# A nanobody against an anti-sigma F factor antagonist

The starting nanobody sits with its CDR3 loop against a helix and strand of the target, the anti-sigma F factor antagonist from Anaeromonas. All structures and binding effects described here are predicted, not measured.

Target sequence: MKFNNQKNTLFVDLNGELDHHNAQKIREKIDSHINENGYKNISLNLQGLNFMDSSGIGLIMGRYKLVNELGGTVFLTNVNPRVAKILDMSGIHKLVDVYDSEEEVLQHL

Starting nanobody: DVQLQASGGGSVQAGGSLRLSCVASQNLDDSYKMGWYRQVPGSQRERVALISSDRTDYAGSVEGRFTISRDNAKNSIYLQMNNLKPEDSAVYYCRARIFESYWGQGTQVTVSS

The two are predicted to dock like this:
């Protein structure tokens, strides 16, 4: 899991699986970066993600709630077809924005 | 599944205009982000313009010359292309997505100098 920042946005590269086994640890690392630096937005790169369940949906929603209080949003990038179906079923599109790449997010900001 | 039909391409001299149309097989609500992409042979498909419920985004190379618009009553999006340049020649594809993507078949635009 890698972190980078630009334009008041924390960019997170997620790899492997995002499920009930690791969602809390991933959340804690993301929140630690936010608490130390105070980012307005979060961008999650899903390119390396091969599985996600309802715990992953909950993680994304919780990060949305956190940054939304600051007037920010959550971006998702590089969503593969399998993860896309899970996200579509969740209804989370009402909360987050989706782009093909981090470059597109930066151009949007 | 959503099916998209792109049309309106053709040949035009530099400085000319074209209007592309994309019709969806069903009503797409405001949750869908829609857009136009283009591809020249041997290159990757590139974003041209996006439209969502509250904003539009353009590639820097077309900003000020191209305008994307949406007509929900006709299940359609459009791309008005003004002041066309030879480098705008490509196959133009429309796309609709929430997380999953649906693509049109493409329409050829050829701009001669």
């Amino acid at each position: 899991m890698k972190f980078n920042n630009q334009k008041n946005t924390l960019f997170v590269d997620l790899n492997g699986e995002l499920d009930h086994h690791n969602a809390q640890k991933i959340r804690e690392k993301i929140d630690s970066h936010i608490n130390e630096n105070g980012y307005k937005n979060i961008s999650l790169n899903l390119q390396g993600l091969n599985f996600m369940d309802s715990s992953g949906i909950g993680l994304i929603m919780g990060r949305y709630k956190l940054v939304n209080e600051l007037g920010g949003t959550v971006f998702l990038t590089n969503v593969n077809p399998r993860v896309a179906k899970i996200l579509d079923m969740s209804g989370i599109h009402k909360l987050v924005d989706v782009y093909d790449s981090e470059e597109e997010v930066l151009q949007h900001l | 599944d959503v099916q998209l039909q792109a049309s309106g391409g053709g040949s035009v001299q530099a400085g000319g205009s074209l209007r592309l149309s994309c019709v969806a097989s069903q009503n797409l609500d405001d949750s869908y982000k829609m857009g136009w992409y283009r591809q020249v042979p041997g290159s990757q498909r590139e974003r041209v313009a996006l439209i969502s419920s509250d904003r539009t985004d353009y590639a820097g190379s077309v900003e000020g010359r191209f305008t994307i618009s949406r007509d929900n009553a006709k299940n359609s999006i459009y791309l008005q292309m003004n002041n066309l340049k030879p480098e705008d020649s490509a196959v133009y594809y429309c796309r609709a997505r929430i997380f999953e993507s649906y693509w049109g078949q493409g329409t050829q635009v050829t701009v001669s100098s």

Numbering is sequential along each chain, with no antibody scheme. Binder Phe99 lies in a largely hydrophobic pocket that includes target Leu87, Ile92, Val96 and Val98. Binder Arg95 and Arg97 form salt bridges with target Asp100, while framework Arg47 pairs with target Glu104. Each round alters the template, meaning the best design so far.

## Round 1: tryptophan in place of Phe99

Given tryptophan at this CDR3 position, the model expects greatly diminished binding. Phenylalanine occupies the pocket and hydrogen-bonds through its backbone to target Asp88, whereas the variant cannot be placed reliably. The larger ring may not fit with the loop as it stands. The template is unchanged.

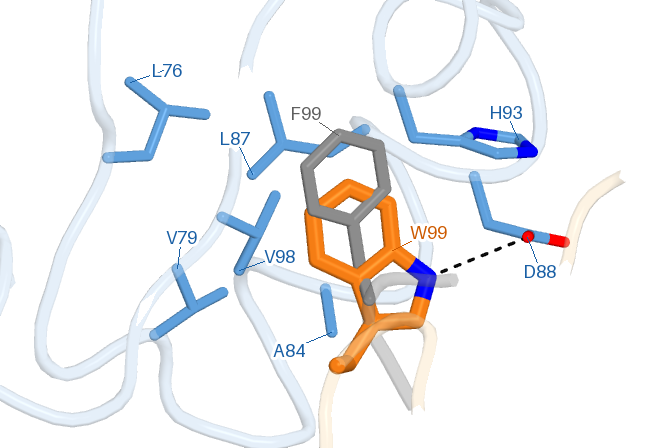
Tryptophan (orange) in place of Phe99 (gray), with target residues including Leu87, Asp88 and Val98 in blue. Each close-up shows one of several predicted models, with close polar atoms joined by dashes; the description keeps to bonds found in a majority of the models.

## Round 2: arginine in place of Ser31, phenylalanine in place of Arg95

Introduced together, these substitutions severely impair predicted binding. In the template, Ser31 of CDR1 hydrogen-bonds to target His93, and Arg95 of CDR3 pairs with target Asp100. No dependable complex emerges for the variant. Losing the charge pair could matter, but the two effects cannot be separated. Neither substitution is kept.

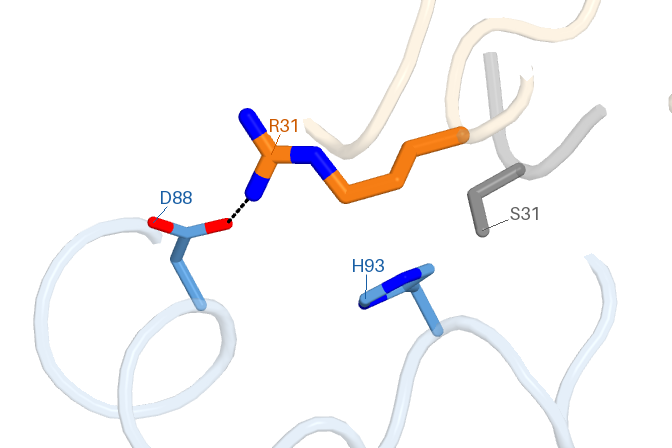
Arginine in place of Ser31, with target Asp88 and His93.

## Round 3: leucine in place of Arg97

In this CDR3 variant, modelled recognition of the target is far poorer than in the template. Arginine lies against target Val98 and pairs with target Asp100. Leucine cannot supply that charge, which this version of the loop may need, and the variant's placement is uncertain. Arginine stays.

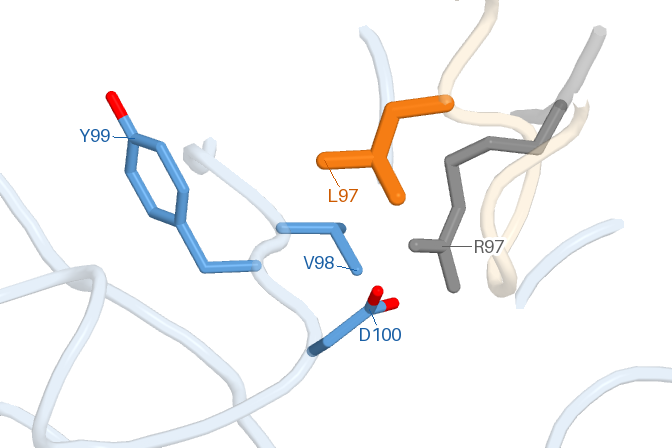
Leucine in place of Arg97, with target Val98, Tyr99 and Asp100.

## Round 4: isoleucine in place of Glu100

Isoleucine at this CDR3 position improves predicted binding. Glutamate touches target Ala84 and Lys85 and makes a backbone hydrogen bond to target Asp88, but also brings its negative charge close to that aspartate. Neutral isoleucine simply rests against it. Relief of repulsion plausibly outweighs the lost hydrogen bonds to that residue, including the one from binder Phe99. This variant becomes the template.

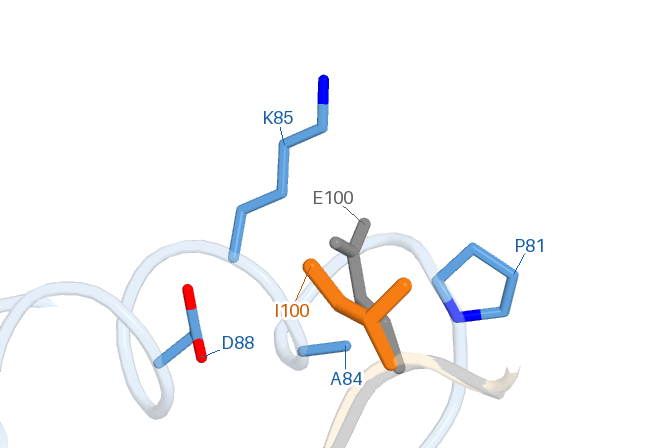
Isoleucine in place of Glu100, with target Ala84, Lys85 and Asp88.

## Round 5: leucine in place of Ile98

With this CDR3 substitution, the computed hold on the target is looser. Both isomers touch target His93, so the differences lie elsewhere. Binder Arg97 gains a salt bridge to target Glu104, but hydrogen bonds disappear between binder Lys33 and the target Val98 backbone, and between binder Tyr37 and target Asp100. Altered branching may shift the loop. The template keeps isoleucine.

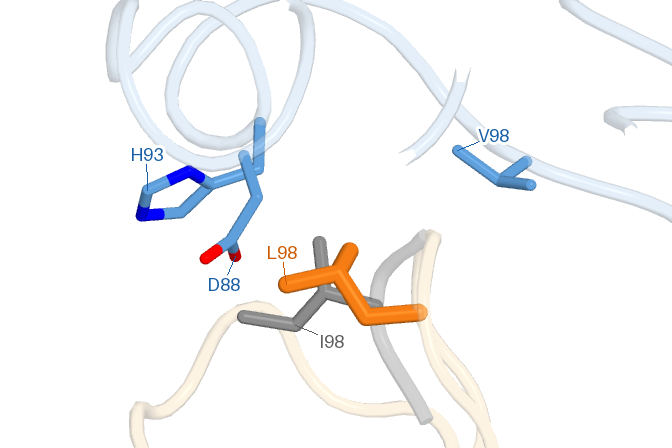
Leucine in place of Ile98, with target Asp88, His93 and Val98.

## Round 6: lysine in place of Arg97, tryptophan in place of Ile100

Given these two CDR3 substitutions, the model expects diminished binding. Lysine trades arginine's salt bridge with target Asp100 for a hydrogen bond to the target Val98 backbone. Tryptophan lies against target Pro81 and Ala84 instead of Asp88. Binder Lys33, Tyr37 and Arg47 also lose polar links. Either substitution could be responsible, and both are dropped.

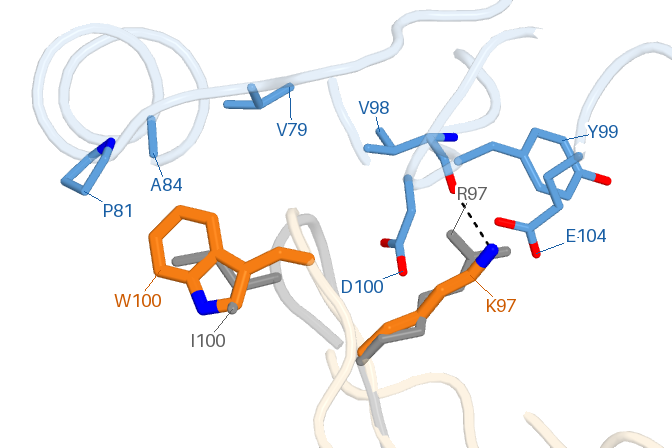
Lysine in place of Arg97 and tryptophan in place of Ile100, with the old binder overlaid on the new pose and target Pro81, Ala84, Val98 and Asp100 drawn.

## Round 7: tryptophan in place of Phe99

Introduced into the Ile100 template, tryptophan sharply impairs predicted binding. It retains phenylalanine's pocket contacts and reaches target Leu76, but the nanobody shifts. Despite new contacts elsewhere, binder Lys33, Tyr37 and Arg47 lose their links to target Val98, Asp100 and Glu104, respectively. The bulkier ring seems to be accommodated at the expense of the surrounding interface. Phenylalanine stays.

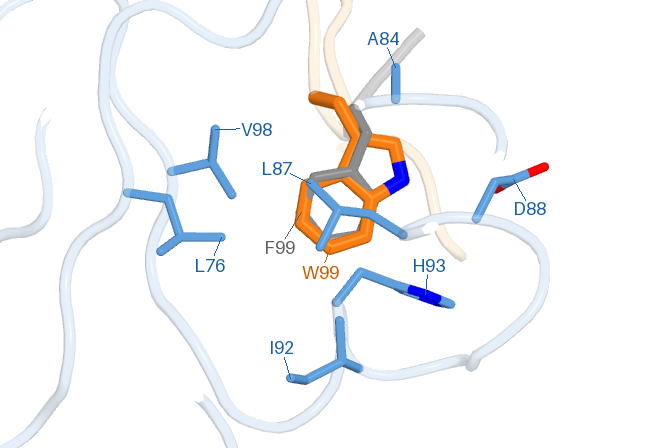
Tryptophan in place of Phe99, with target Leu76, Leu87, Ile92 and Val98.

## Round 8: leucine in place of Arg97

In the leucine variant, modelled recognition is poorer than in the Ile100 template. The salt bridge with target Asp100 gives way to nonpolar contact with target Tyr99. Binder Tyr32 gains hydrogen bonds to target Asp88 and His93, apparently too little to offset this and the polar links lost by binder Tyr37 and Arg47. The substitution is set aside.

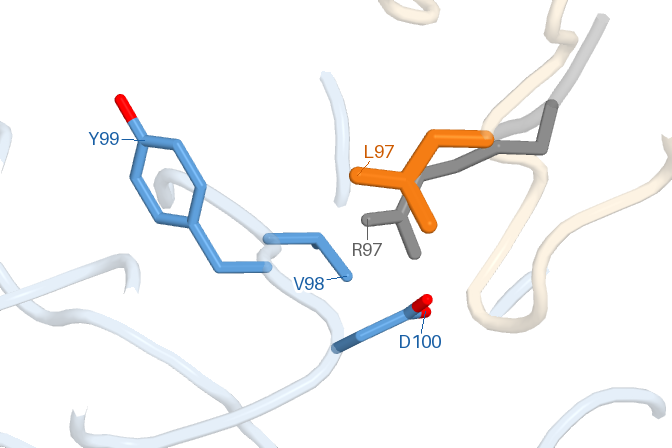
Leucine in place of Arg97, with target Val98, Tyr99 and Asp100.

## Round 9: leucines in place of Arg97 and Ile98

Together, these substitutions improve predicted binding. Leu97 gives up the salt bridge and only grazes the target, while Leu98 keeps the contact with target His93. Binder Tyr37 and Arg47 lose polar links, but binder Arg95 gains target Glu104, Ser101 hydrogen-bonds to target Asp100, and Lys33 settles against target Tyr99.

Each leucine alone is unfavorable on this same template, so the gain belongs to the pair, perhaps through a reseating of CDR3. Both enter the template.

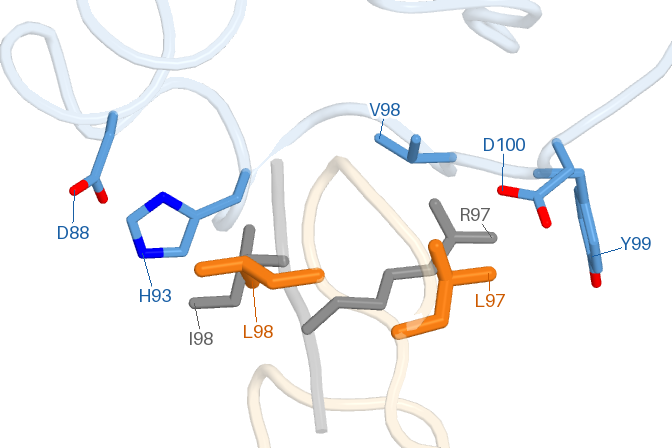
Leucines in place of Arg97 and Ile98, with target His93, Val98, Tyr99 and Asp100.

## Round 10: tryptophan in place of Phe99

On the double-leucine template, tryptophan tightens the computed hold on the target. Phenylalanine here touches target Ala84, Leu87, Asp88, His93 and Val98. Tryptophan adds target Ile92 and Val96, plus a hydrogen bond to Asp88, while binder Leu97 closes against target Val98. Only the leucines distinguish this setting from round 7, suggesting that they let the loop seat the larger ring. Tryptophan is carried forward.

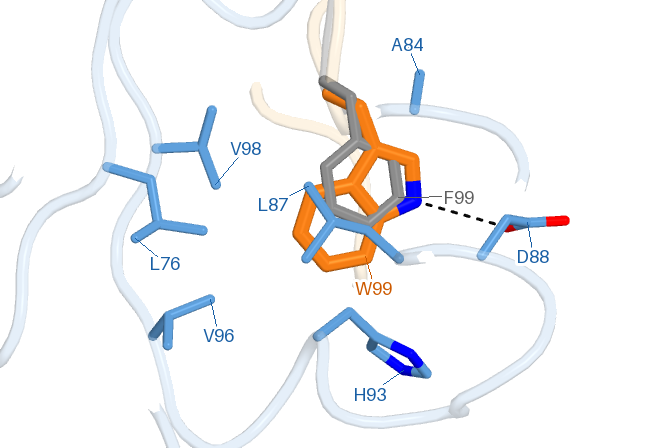
Tryptophan in place of Phe99, with target Leu87, Asp88, Val96 and Val98.

## Round 11: glycine in place of Asp54

Given glycine at this CDR2 position, the model expects greatly diminished binding. Neither residue touches the target consistently, but neighboring binder Arg55 loses contact with target His108. Glycine may make the loop too flexible, though contacts alone do not explain so large an effect. Aspartate stays.

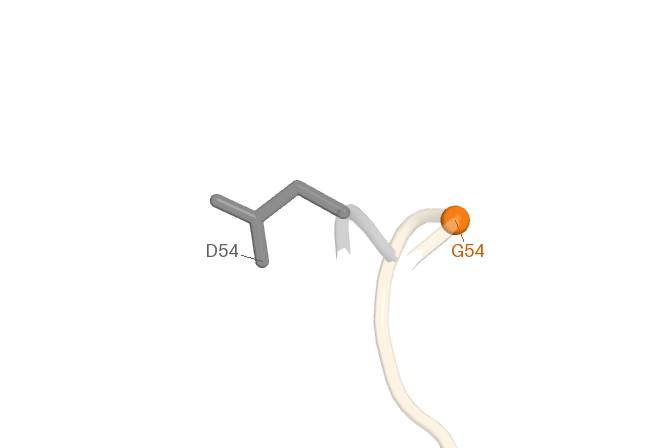
Glycine in place of Asp54, with the old binder overlaid on the new pose and no target residue near enough to draw.

## Round 12: glycine in place of Ser53

Introduced into CDR2, this glycine severely impairs predicted binding. The position has no lasting target contact before or after, and binder Arg55 again leaves target His108. Serine may help maintain the loop's shape, and it remains in the template.

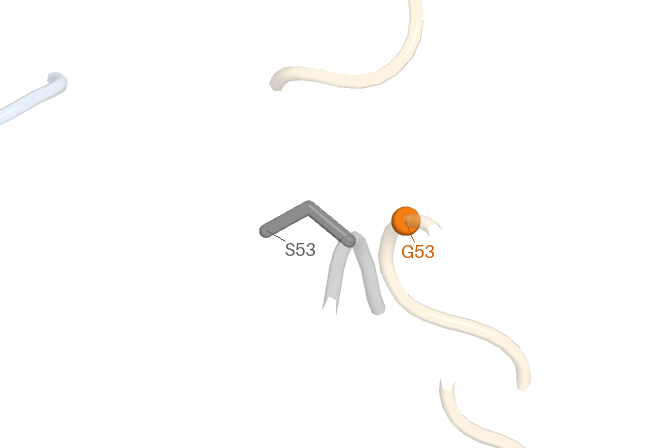
Glycine in place of Ser53, with no target residue close enough to show.

## Round 13: tryptophan in place of Arg95

In this CDR3 variant, modelled recognition is far poorer than in the template. Arginine bridges target Asp100 and Glu104, whereas tryptophan merely brushes Asp100. Binder Arg47 takes up the glutamate, but Arg55 loses target His108. An uncharged ring appears a poor match for this acidic patch, and arginine stays.

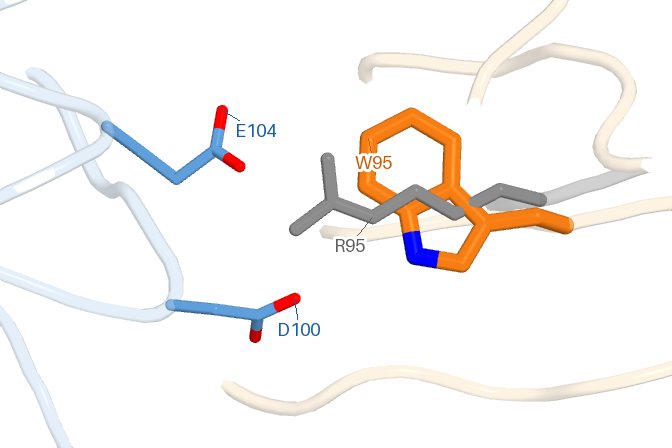
Tryptophan in place of Arg95, with target Asp100 and Glu104.

## Round 14: histidine in place of Lys33

Histidine at this CDR1 position greatly weakens predicted binding. Lysine pairs with target Asp97, hydrogen-bonds to the target Val98 backbone and lies along target Tyr99. The variant has no trustworthy placement. Shorter and mostly neutral, histidine probably cannot fill these roles, and it is not kept.

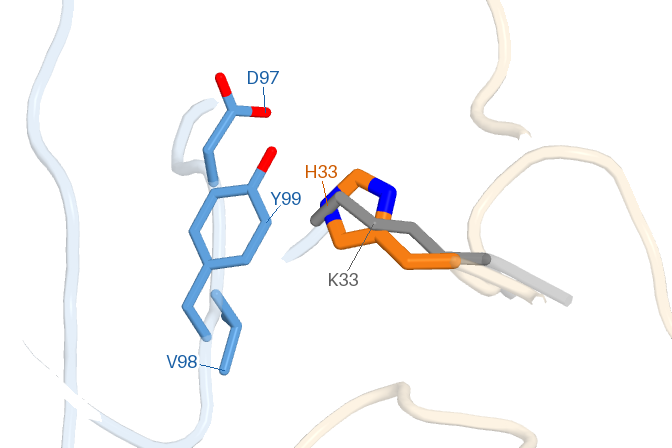
Histidine in place of Lys33, with target Asp97, Val98 and Tyr99.

## Round 15: histidine in place of Arg55, valine in place of Trp99

With these substitutions in CDR2 and CDR3, the computed hold is much looser. In the template, Arg55 rests on target His108 and Trp99 fills the pocket. The variant's position cannot be predicted with confidence. Valine may leave the pocket underfilled, but its effect cannot be separated from histidine's. Both are discarded.

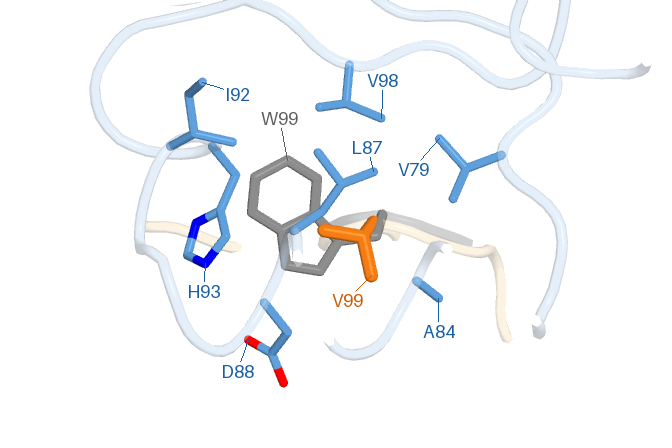
Valine in place of Trp99, with target Leu87, Asp88, Ile92 and Val98.

## Round 16: asparagine in place of Leu50

Given asparagine at this CDR2 position, the model expects diminished binding. Leucine lightly touches target Tyr99, while asparagine makes no lasting contact, and binder Arg55 loses target His108. A nonpolar side chain may support the local packing better. Leucine stays.

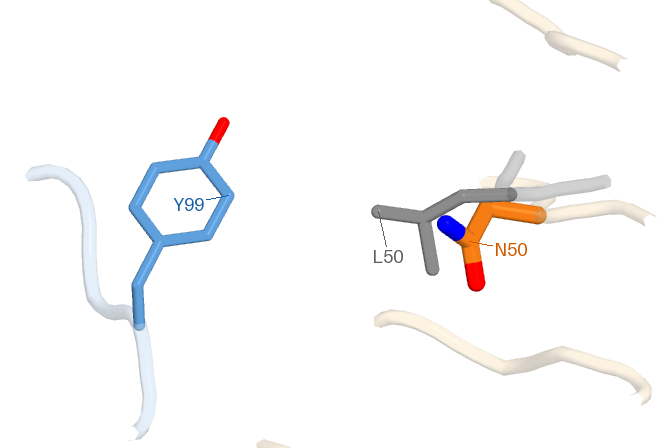
Asparagine in place of Leu50, with target Tyr99.

## The resulting design

The best design is the round 10 template, carrying Leu97, Leu98, Trp99 and Ile100. It is predicted to bind far better than the starting nanobody, with a confidently modelled interface.

Final nanobody: DVQLQASGGGSVQAGGSLRLSCVASQNLDDSYKMGWYRQVPGSQRERVALISSDRTDYAGSVEGRFTISRDNAKNSIYLQMNNLKPEDSAVYYCRALLWISYWGQGTQVTVSS

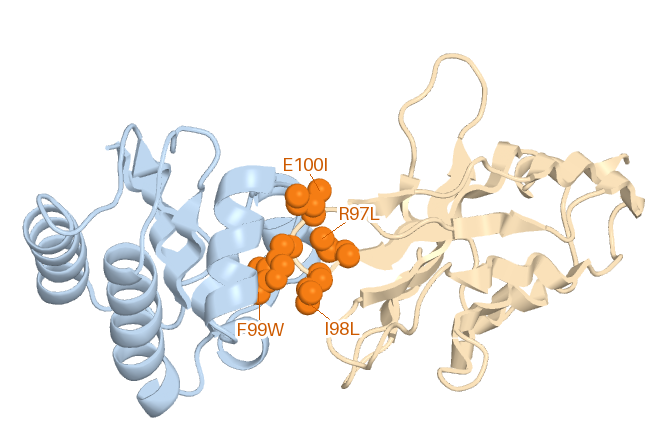
The whole final complex, with the target in pale blue, the binder in pale orange and side chains that differ from the start as orange spheres.

## What this target wants

The predictions favor an aromatic anchor at binder position 99, in the pocket around target Leu87, Ile92, Val96 and Val98. Tryptophan is preferred only alongside binder Leu97 and Leu98, which themselves help as a pair and not singly. At binder position 100, isoleucine is favored over an acid that would sit near target Asp88.

Around this core, the predictions favor long, positively charged side chains: binder Lys33 for target Asp97 and the adjoining strand, and binder Arg95 for target Asp100 and Glu104. Binder Ser31 and Ser101 add hydrogen bonds, and Arg55 rests on target His108, though none is tested alone.

The predictions argue against rings at binder positions 33 and 95, glycine at 53 or 54, and asparagine at 50. Even CDR2 residues that make little or no contact with the target appear worth preserving.